Q: The target is TusB, a sulfurtransferase complex subunit from Acinetobacter: MKSNQTLYLVQSTYAHTDAALNKLLQIHTMHDAIILMGDSVLFAEDQRLMHLENIYILENDAEILVSNLPTHIQCIHYAQFADLILNFTRSISLK

The starting binder is an antibody Fv, numbered sequentially along each chain: VH: QITLKESGPTLVKPTQTLTLTCTFSGFSLSDFGVKVSWIRQPPGKALEWLASINWNDNTNNNPSLKSRLTVTKDTSKNQVVLTMTNMDPVDTATYYCARSASGENSEYGLDIWGQGTLVTVSS VL: DIQMTQSPSSLSTSVGDRVTITCRASQDGYLILAWYQQKPGKAPKLLIYANSNLASGVASRFSGSGSGTDFTFTISSLQPEDVATYFCQQKYKGIMTFGQGTKLEIK

Predicted starting complex, target first:
């Protein structure tokens, strides 16, 4: 069953991710899901994300992290990513 | 229509391992955003979260008890299992399993609880 | 991680009175609180989620508010059936934390 919730793809460069997270907090609702992609995964421990549940990182992107992921962030493989996308009728890229 | 029920031993001896099973119906742990949590409450005291497992196999354990706790699921049987090692009399409590889900009128809240099971740890 | 300090620990008041219970977080974490009612011998029941939203089937005399570190639960007009212990709950970094509870009694 598709969700009417929004999937946010945080695809910003490292330099732009701070602003992307600020915008995310302004528009994100508790029903939404978030995927950190590319360099934005380096913000996985950012305080703005600690209360959220539906935050995901792809396995390939997680490889750039030197420390373990925070326990509230879920590492997913590509098949799970594909399933996640299919559960949402709307996605928004933050670059 | 959504129910959860805890089952397992009601009396264990110190140092033994406790295994509790949460059997539920009316939802699936494979549904997006669904999480099952274990919470305990010593008689007359506050609630204490133990561990959770979600739809995507992510688990979280209370860090003060982390080495003692294992939570697993069997989605085909609608079950979640809590294992807690090295039981001590201070672990005497009512143990609950509870559900949370996103997208309902209960987001991030534990909206459905089991009735609880009292586990006594005594020689 | 984040501790929740709930006050008062107990409260005795009269039917029809306004009841206020607070939870304070040890630090700001963009917290989203839930509030539960627990009657003796029963499992907790969710009353308020996401700081201020009523759970399904919950009476409108219950409300929640707050942000940052200070959160409030209110019963606008206490009823006899509201005698219970009330708990707040938050989640931060995947760790769920409950307040220690407020036991509410009628004089």
């Amino acid at each position: 069953m598709k969700s009417n919730q929004t999937l946010y793809l945080v695809q910003s460069t490292y330099a732009h991710t701070d602003a992307a997270l600020n915008k995310l907090l302004q528009i994100h609702t508790m029903h939404d899901a978030i995927i950190l992609m590319g360099d934005s995964v380096l913000f996985a421990e950012d305080q703005r994300l600690m209360h959220l549940e539906n935050i995901y990182i792809l396995e390939n992107d997680a490889e750039i992290l030197v420390s373990n992921l925070p326990t509230h962030i879920q590492c997913i493989h590509y098949a799970q990513f594909a399933d996640l996308i299919l559960n949402f009728t709307r996605s928004i890229s933050l670059k | 229509q959504i129910t959860l029920k805890e089952s397992g031993p009601t009396l264990v001896k110190p140092t033994q391992t406790l295994t509790l099973t949460c059997t539920f119906s009316g939802f699936s742990l494979s549904d997006f955003g669904v999480k099952v949590s274990w919470i305990r409450q010593p008689p007359g005291k506050a609630l204490e979260w133990l561990a959770s497992i979600n739809w995507n196999d992510n688990t979280n354990n209370n860090p003060s008890l982390k080495s003692r706790l294992t939570v697993t699921k069997d989605t085909s049987k609608n079950q979640v299992v809590l294992t807690m090692t090295n039981m001590d009399p201070v672990d005497t409590a009512t143990y609950y399993c509870a559900r949370s889900a996103s997208g309902e009128n209960s987001e991030y809240g534990l909206d459905i609880w089991g009735q609880g099971t009292l586990v006594t740890v005594s020689s | 991680d984040i501790q929740m300090t709930q006050s008062p620990s107990s409260l005795s008041t009269s039917v029809g009175d306004r009841v206020t219970i607070t939870c304070r977080a040890s630090q700001d974490g963009y917290l989203i609180l839930a509030w539960y009612q627990q009657k003796p011998g029963k499992a907790p029941k969710l009353l308020i989620y996401a700081n201020s939203n009523l759970a399904s089937g919950v009476a409108s005399r219950f409300s929640g508010s707050g942000s940052g570190t200070d959160f409030t639960f209110t019963i606008s007009s206490l009823q006899p059936e509201d005698v219970a212990t009330y708990f707040c709950q938050q989640k931060y970094k995947g760790i769920m934390t409950f307040g220690q509870g407020t036991k509410l009694e009628i004089k």

How does it sit?

A: All structures and outcomes here are computed, and none is measured. VH Phe32 and Trp55 rest on a hydrophobic patch formed by target Tyr56, Leu84 and Phe88, while CDR-H3 covers target Met30 and His31. VH Lys35 and VL Lys91 both form salt bridges with target Glu53. The VL loops lie along target Gln47, Met50 and His51.

Q: What about VH G103T/E107Y in CDR-H3? Both original residues hydrogen-bond to target His31, and Glu107 also lies against target Met30.

A: The candidate ranks about level, so the parent stays. Thr103 keeps the backbone bond. Tyr107 retains target Met30 but loses His31, which bonds to the VH Glu104 backbone instead. Gains and losses may cancel.

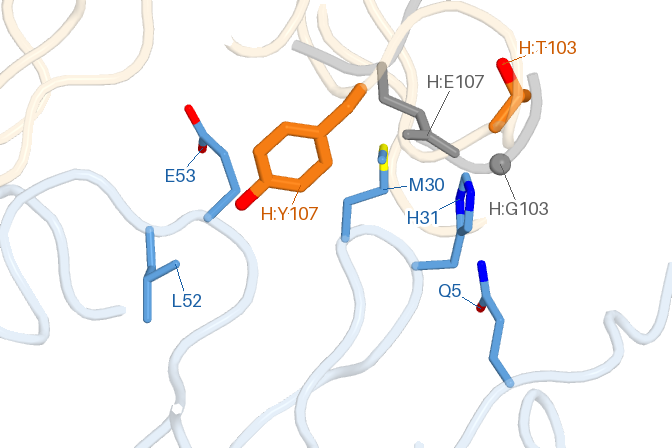
VH G103T/E107Y near target Met30 and His31, with old side chains gray, new ones orange and target residues blue. The close-ups each come from a single predicted structure, whose polar contacts are dashed; some don't hold up in repeat predictions, and the text doesn't count them.

Q: And VH N54T/W55Y with VL G94T? Trp55 presses on target Tyr56 and Leu84; Asn54 and Gly94 only graze target Gln74 and His72, respectively.

A: It ranks far lower, and cannot be placed reliably on the target. Losing the broad indole surface is a plausible cause, but no contacts are available to confirm it.

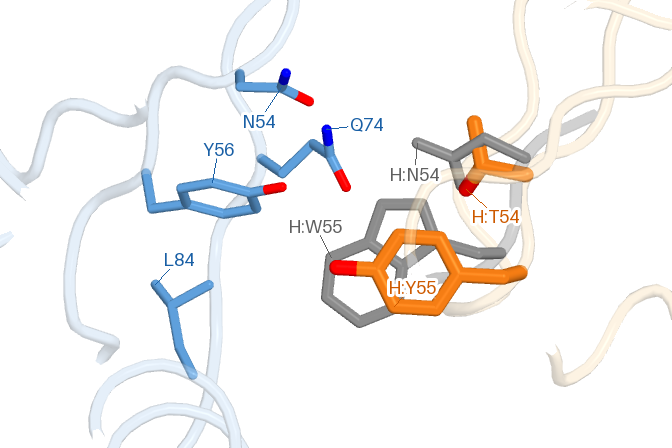
VH N54T/W55Y laid onto the parent's pose, near target Tyr56, Gln74 and Leu84.

Q: In CDR-H3, VH Ser102 just brushes target Gln5. What does S102P do?

A: The modelled interaction gets stronger, and this becomes the parent. Pro102 has no steady contact, but VH Glu107 moves from target Met30 to Glu53, and VH Tyr108 reaches target Leu52. Proline restricts the backbone, so it may favor a useful loop shape.

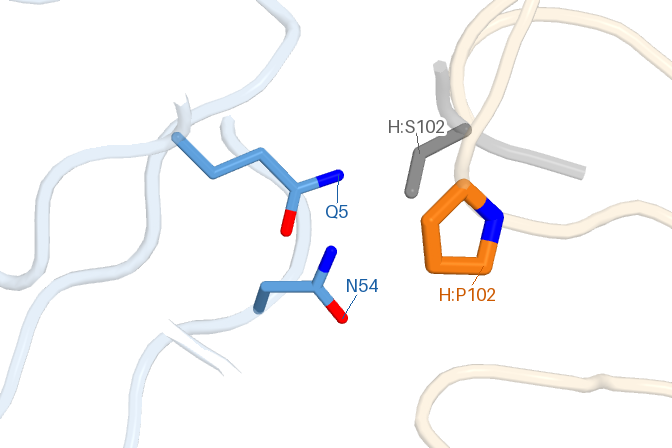
VH S102P near target Gln5 and Asn54.

Q: What about VH G103T alone? The glycine's backbone bonds to target His31.

A: This ranks higher and is carried forward. Thr103 only skims target Met30, but the pose shifts: VH Phe32 leaves target Leu84 and Asn87 for His31 and Asn54, and VH Trp55 gains a hydrogen bond to target Asn54. The effect seems indirect and may depend on context, since the edit brings no gain alongside VH Ser102 and Tyr107.

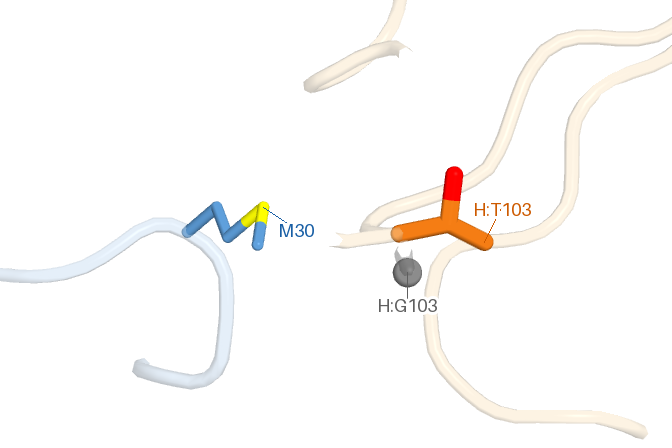
VH G103T near target Met30, with the old binder laid onto the new pose.

Q: How does VH N58H with VL L33V/I95L fare? Asn58, in CDR-H2, lies against target Gln74; neither VL residue has a steady contact.

A: It is superior by the score, and all three edits enter the parent. His58 stays against target Gln74 and hydrogen-bonds to the backbone of target Thr71, which Leu95 grazes. Val33 still has no steady contact. A ring able to pack and bond may suit this site, though its share is not isolated.

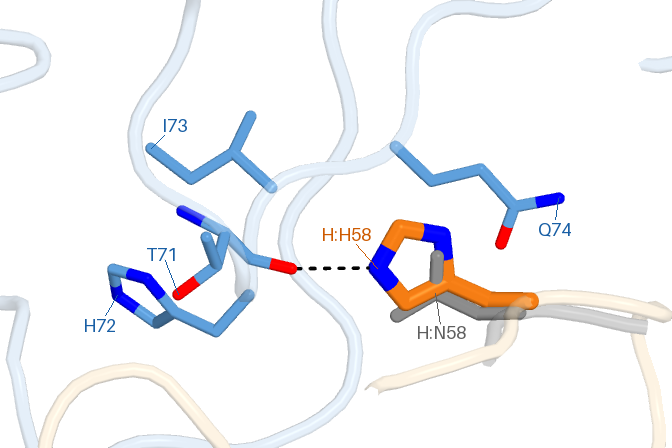
VH N58H near target Thr71 and Gln74.

Q: Consider VH E104Y with VL Y30W/Y92H. Glu104 touches target Met30 and bonds to His31. Tyr30 lies along target Gln47, Arg48 and His51, while Tyr92 bonds to target Gln47 and covers Met50.

A: These edits are expected to hurt badly. Tyr104 meets target His31 without a hydrogen bond. Trp30 reaches target Leu25, but both VL positions lose target Gln47, and VH Tyr108 releases target Met30. The missing polar contacts may be responsible.

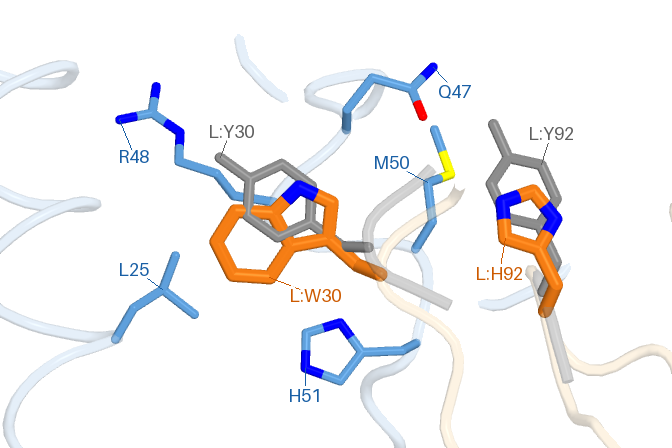
VL Y30W/Y92H near target Leu25, Gln47, Met50 and His51.

Q: What of VH N56T/T59K in CDR-H2? Asn56 bonds to target Tyr56 and, through its backbone, target Gln74. Thr59 has no steady partner.

A: The pair ranks higher and joins the parent. Thr56 keeps those bonds, adds another to target Gln74 and packs against target Tyr56. Lys59 makes no steady contact, while VL Lys93 regains a salt bridge to target Glu45. Threonine's hydroxyl and methyl plausibly suit this partly polar, partly aromatic site, but either edit could contribute.

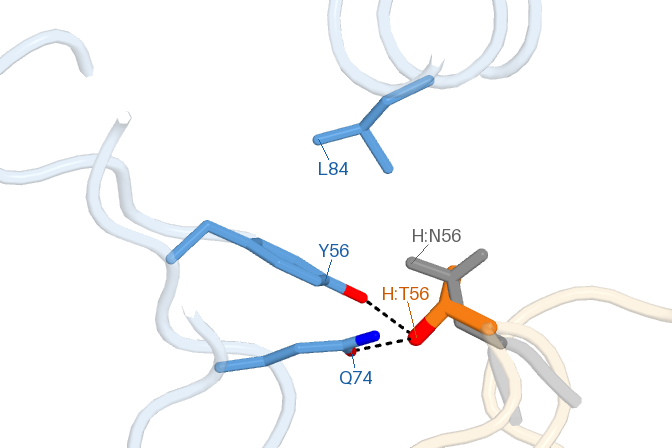
VH N56T near target Tyr56 and Gln74.

Q: VH Glu104 hydrogen-bonds to target His31. What happens with E104L?

A: The modelled interaction gets much weaker. Leu104 hardly reaches target His31, VH Phe32 slides off target His31 and Asp32, and VH Trp55 loses its bond to target Asn54. Together with the tyrosine candidate, this suggests that glutamate's hydrogen bond helps hold the arrangement.

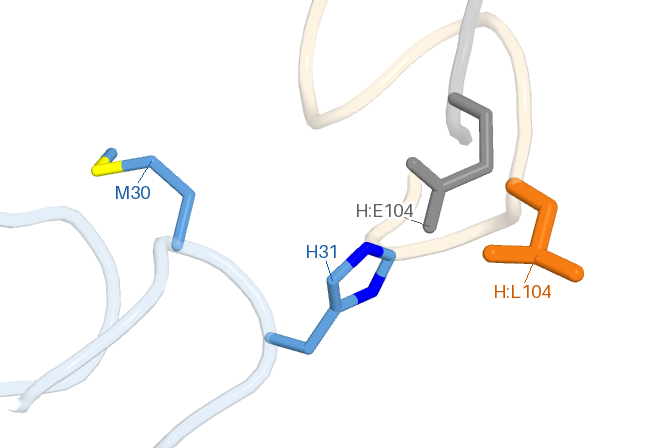
VH E104L near target Met30 and His31.

Q: And VH D57H/H58S/E107L? Asp57 grazes target Gln74, His58 engages target Thr71 and Gln74, and Glu107 rests on target Met30.

A: By the score it is far inferior. The pose shifts, His57 only brushes target Gln80, and Ser58 loses the bond to target Thr71. Leu107 covers target Met30 and His31. Serine may be too short for its site, though the other edits could share the blame.

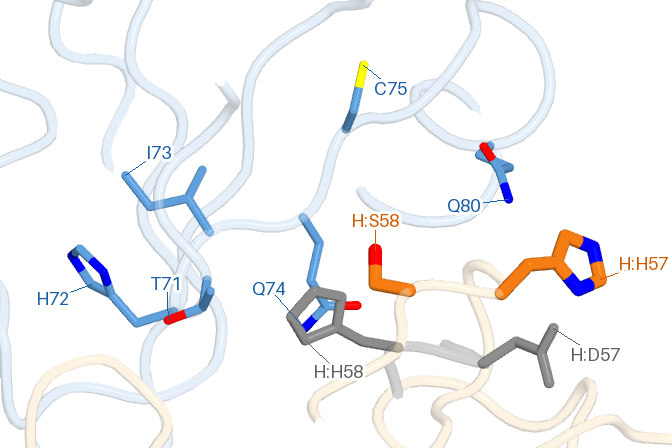
VH D57H/H58S near target Thr71, Gln74 and Gln80.

Q: How about VH T56L/H58K with VL I32S? Thr56 bonds to target Tyr56 and Gln74, His58 bonds to target Thr71, and Ile32 leans on target His51.

A: That ranks lower. Leu56 still packs and makes backbone bonds, but its side chain cannot hydrogen-bond. Lys58 loses target Thr71, and Ser32 scarcely reaches target His51. Lost bonding and lost packing may both count.

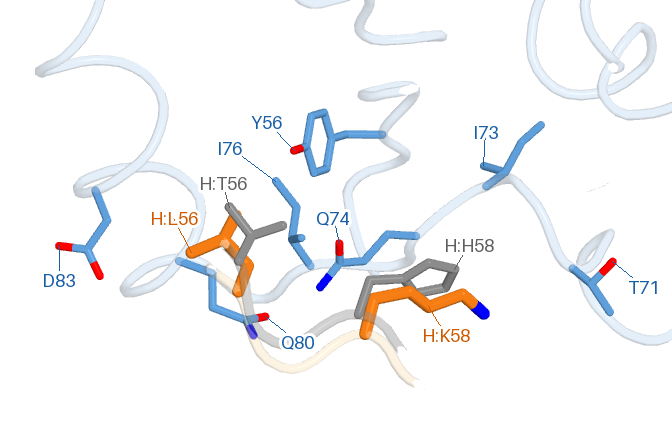
VH T56L/H58K near target Tyr56, Thr71 and Gln74.

Q: VH Thr103 only skims target Met30. What does reverting it with T103G do?

A: It is expected to hurt, so threonine stays. Gly103 grazes target His31, VH Tyr108 loses its bond to the target Met30 backbone, and VL Lys93 loses its salt bridge. A more flexible loop may position its neighbors less well.

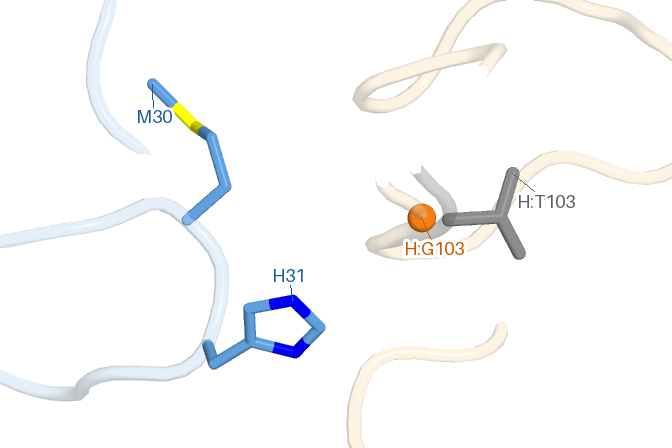
VH T103G near target Met30 and His31.

Q: Take VH H58F with VL Y92D/K93S. His58 bonds to target Thr71 and Tyr92 to target Gln47. Lys93 pairs with target Glu45 and lies across Met50, Pro70 and His72.

A: The ranking is about the same, and the parent is kept. Phe58 trades the hydrogen bond for packing along target His72, Ile73 and Gln74. Asp92 makes little contact, while Ser93 keeps backbone bonds to target Met50 and Thr71. The added packing may offset the losses.

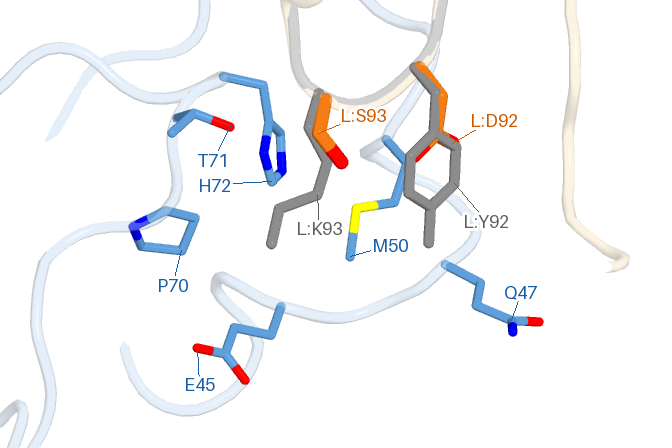
VL Y92D/K93S near target Glu45, Gln47 and Met50.

Q: What about VL Y92R/K93F, replacing those same CDR-L3 partners of target Gln47 and Glu45?

A: The modelled interaction is essentially unchanged, and neither edit is adopted. Both new residues lie against target Met50, and Phe93 preserves the backbone bonds. Apparently the tyrosine's hydrogen bond and the lysine's salt bridge are dispensable here.

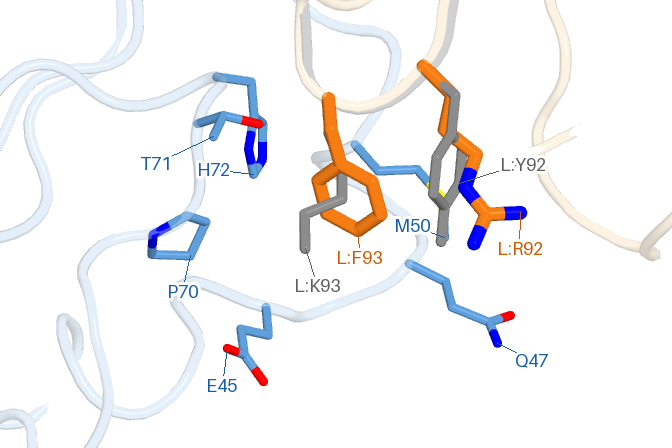
VL Y92R/K93F near target Glu45, Gln47, Met50 and His72.

Q: And VH W55Q/H58F/P102W? Trp55 bonds to target Asn54 and covers Leu84 and Asn87. His58 bonds to target Thr71, and Pro102 now touches target Met30.

A: This candidate ranks far below the parent. Gln55 merely brushes target Tyr56, although Phe58 packs as before and Trp102 covers target Met30 and His31. Since Phe58 also appears in a level candidate, losing the indole or the proline is the likelier cause.

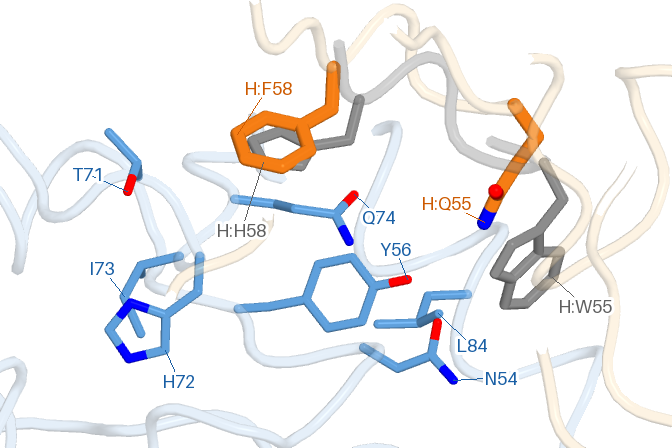
VH W55Q/H58F near target Asn54, Tyr56, Gln74 and Leu84.

Q: VH Asn60, in CDR-H2, bonds to the backbone of target Thr71. What follows from N60G?

A: It comes out roughly even, leaving the parent in place. Gly60 has no steady contact, so that bond seems to add little, perhaps because water can replace it.

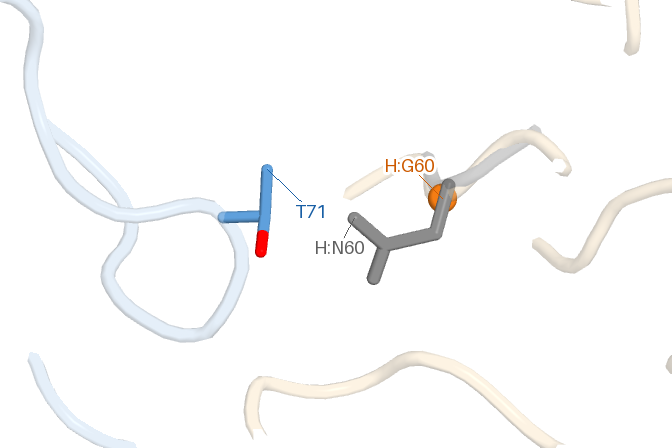
VH N60G near target Thr71.

Q: What about VH T56I/H58M? Thr56 bonds to target Tyr56 and Gln74, and His58 to target Thr71.

A: The pair is expected to hurt greatly. Ile56 rests on target Tyr56 and Gln74, and Met58 along target His72 to Gln74, but the hydrogen bonds are gone. Isoleucine branches like threonine yet lacks its hydroxyl, suggesting that shape alone is insufficient, though the edits are not separated.

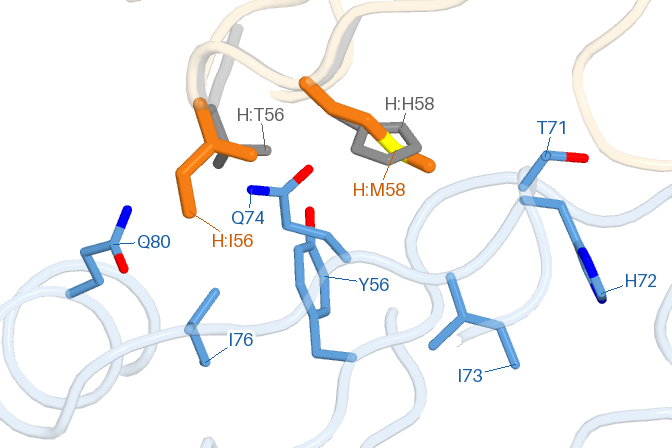
VH T56I/H58M near target Tyr56, Thr71 and Gln74.

Q: Which design is best overall?

A: The parent carrying VH N56T/N58H/T59K/S102P/G103T and VL L33V/I95L. It ranks far higher than the start, and its predicted interface is confident. Its sequence is: VH: QITLKESGPTLVKPTQTLTLTCTFSGFSLSDFGVKVSWIRQPPGKALEWLASINWTDHKNNNPSLKSRLTVTKDTSKNQVVLTMTNMDPVDTATYYCARSAPTENSEYGLDIWGQGTLVTVSS VL: DIQMTQSPSSLSTSVGDRVTITCRASQDGYLIVAWYQQKPGKAPKLLIYANSNLASGVASRFSGSGSGTDFTFTISSLQPEDVATYFCQQKYKGLMTFGQGTKLEIK

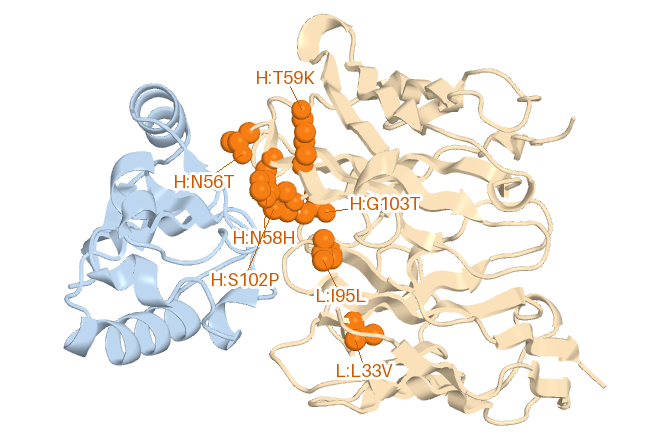
The whole final complex, with the target pale blue, the binder pale orange and side chains that differ from the start as orange spheres.

Q: What does this target want from a binder?

A: The predictions favor a conformationally restricted CDR-H3, with VH Pro102 and Thr103 near target Met30, and VH Glu104 hydrogen-bonding to target His31. Single edits support all three residues. On evidence from combined edits, they also favor a large aromatic, Trp55, in VH against target Leu84, a small hydroxyl residue at VH 56 by target Tyr56 and Gln74, and a ring at VH 58.

VH Lys35 and VL Lys91 pair with target Glu53 in both the starting and final models, and VH Phe32 and Tyr108 supply aromatic packing, though no edit tests them. VL 92 and 93 accept varied side chains while backbone bonds from 93 persist, and VH 60 tolerates glycine.

The predictions argue against glycine at VH 103 and leucine at VH 104 and, less directly, against replacing VH Trp55 or trading the hydroxyl of VH Thr56 for hydrophobic bulk.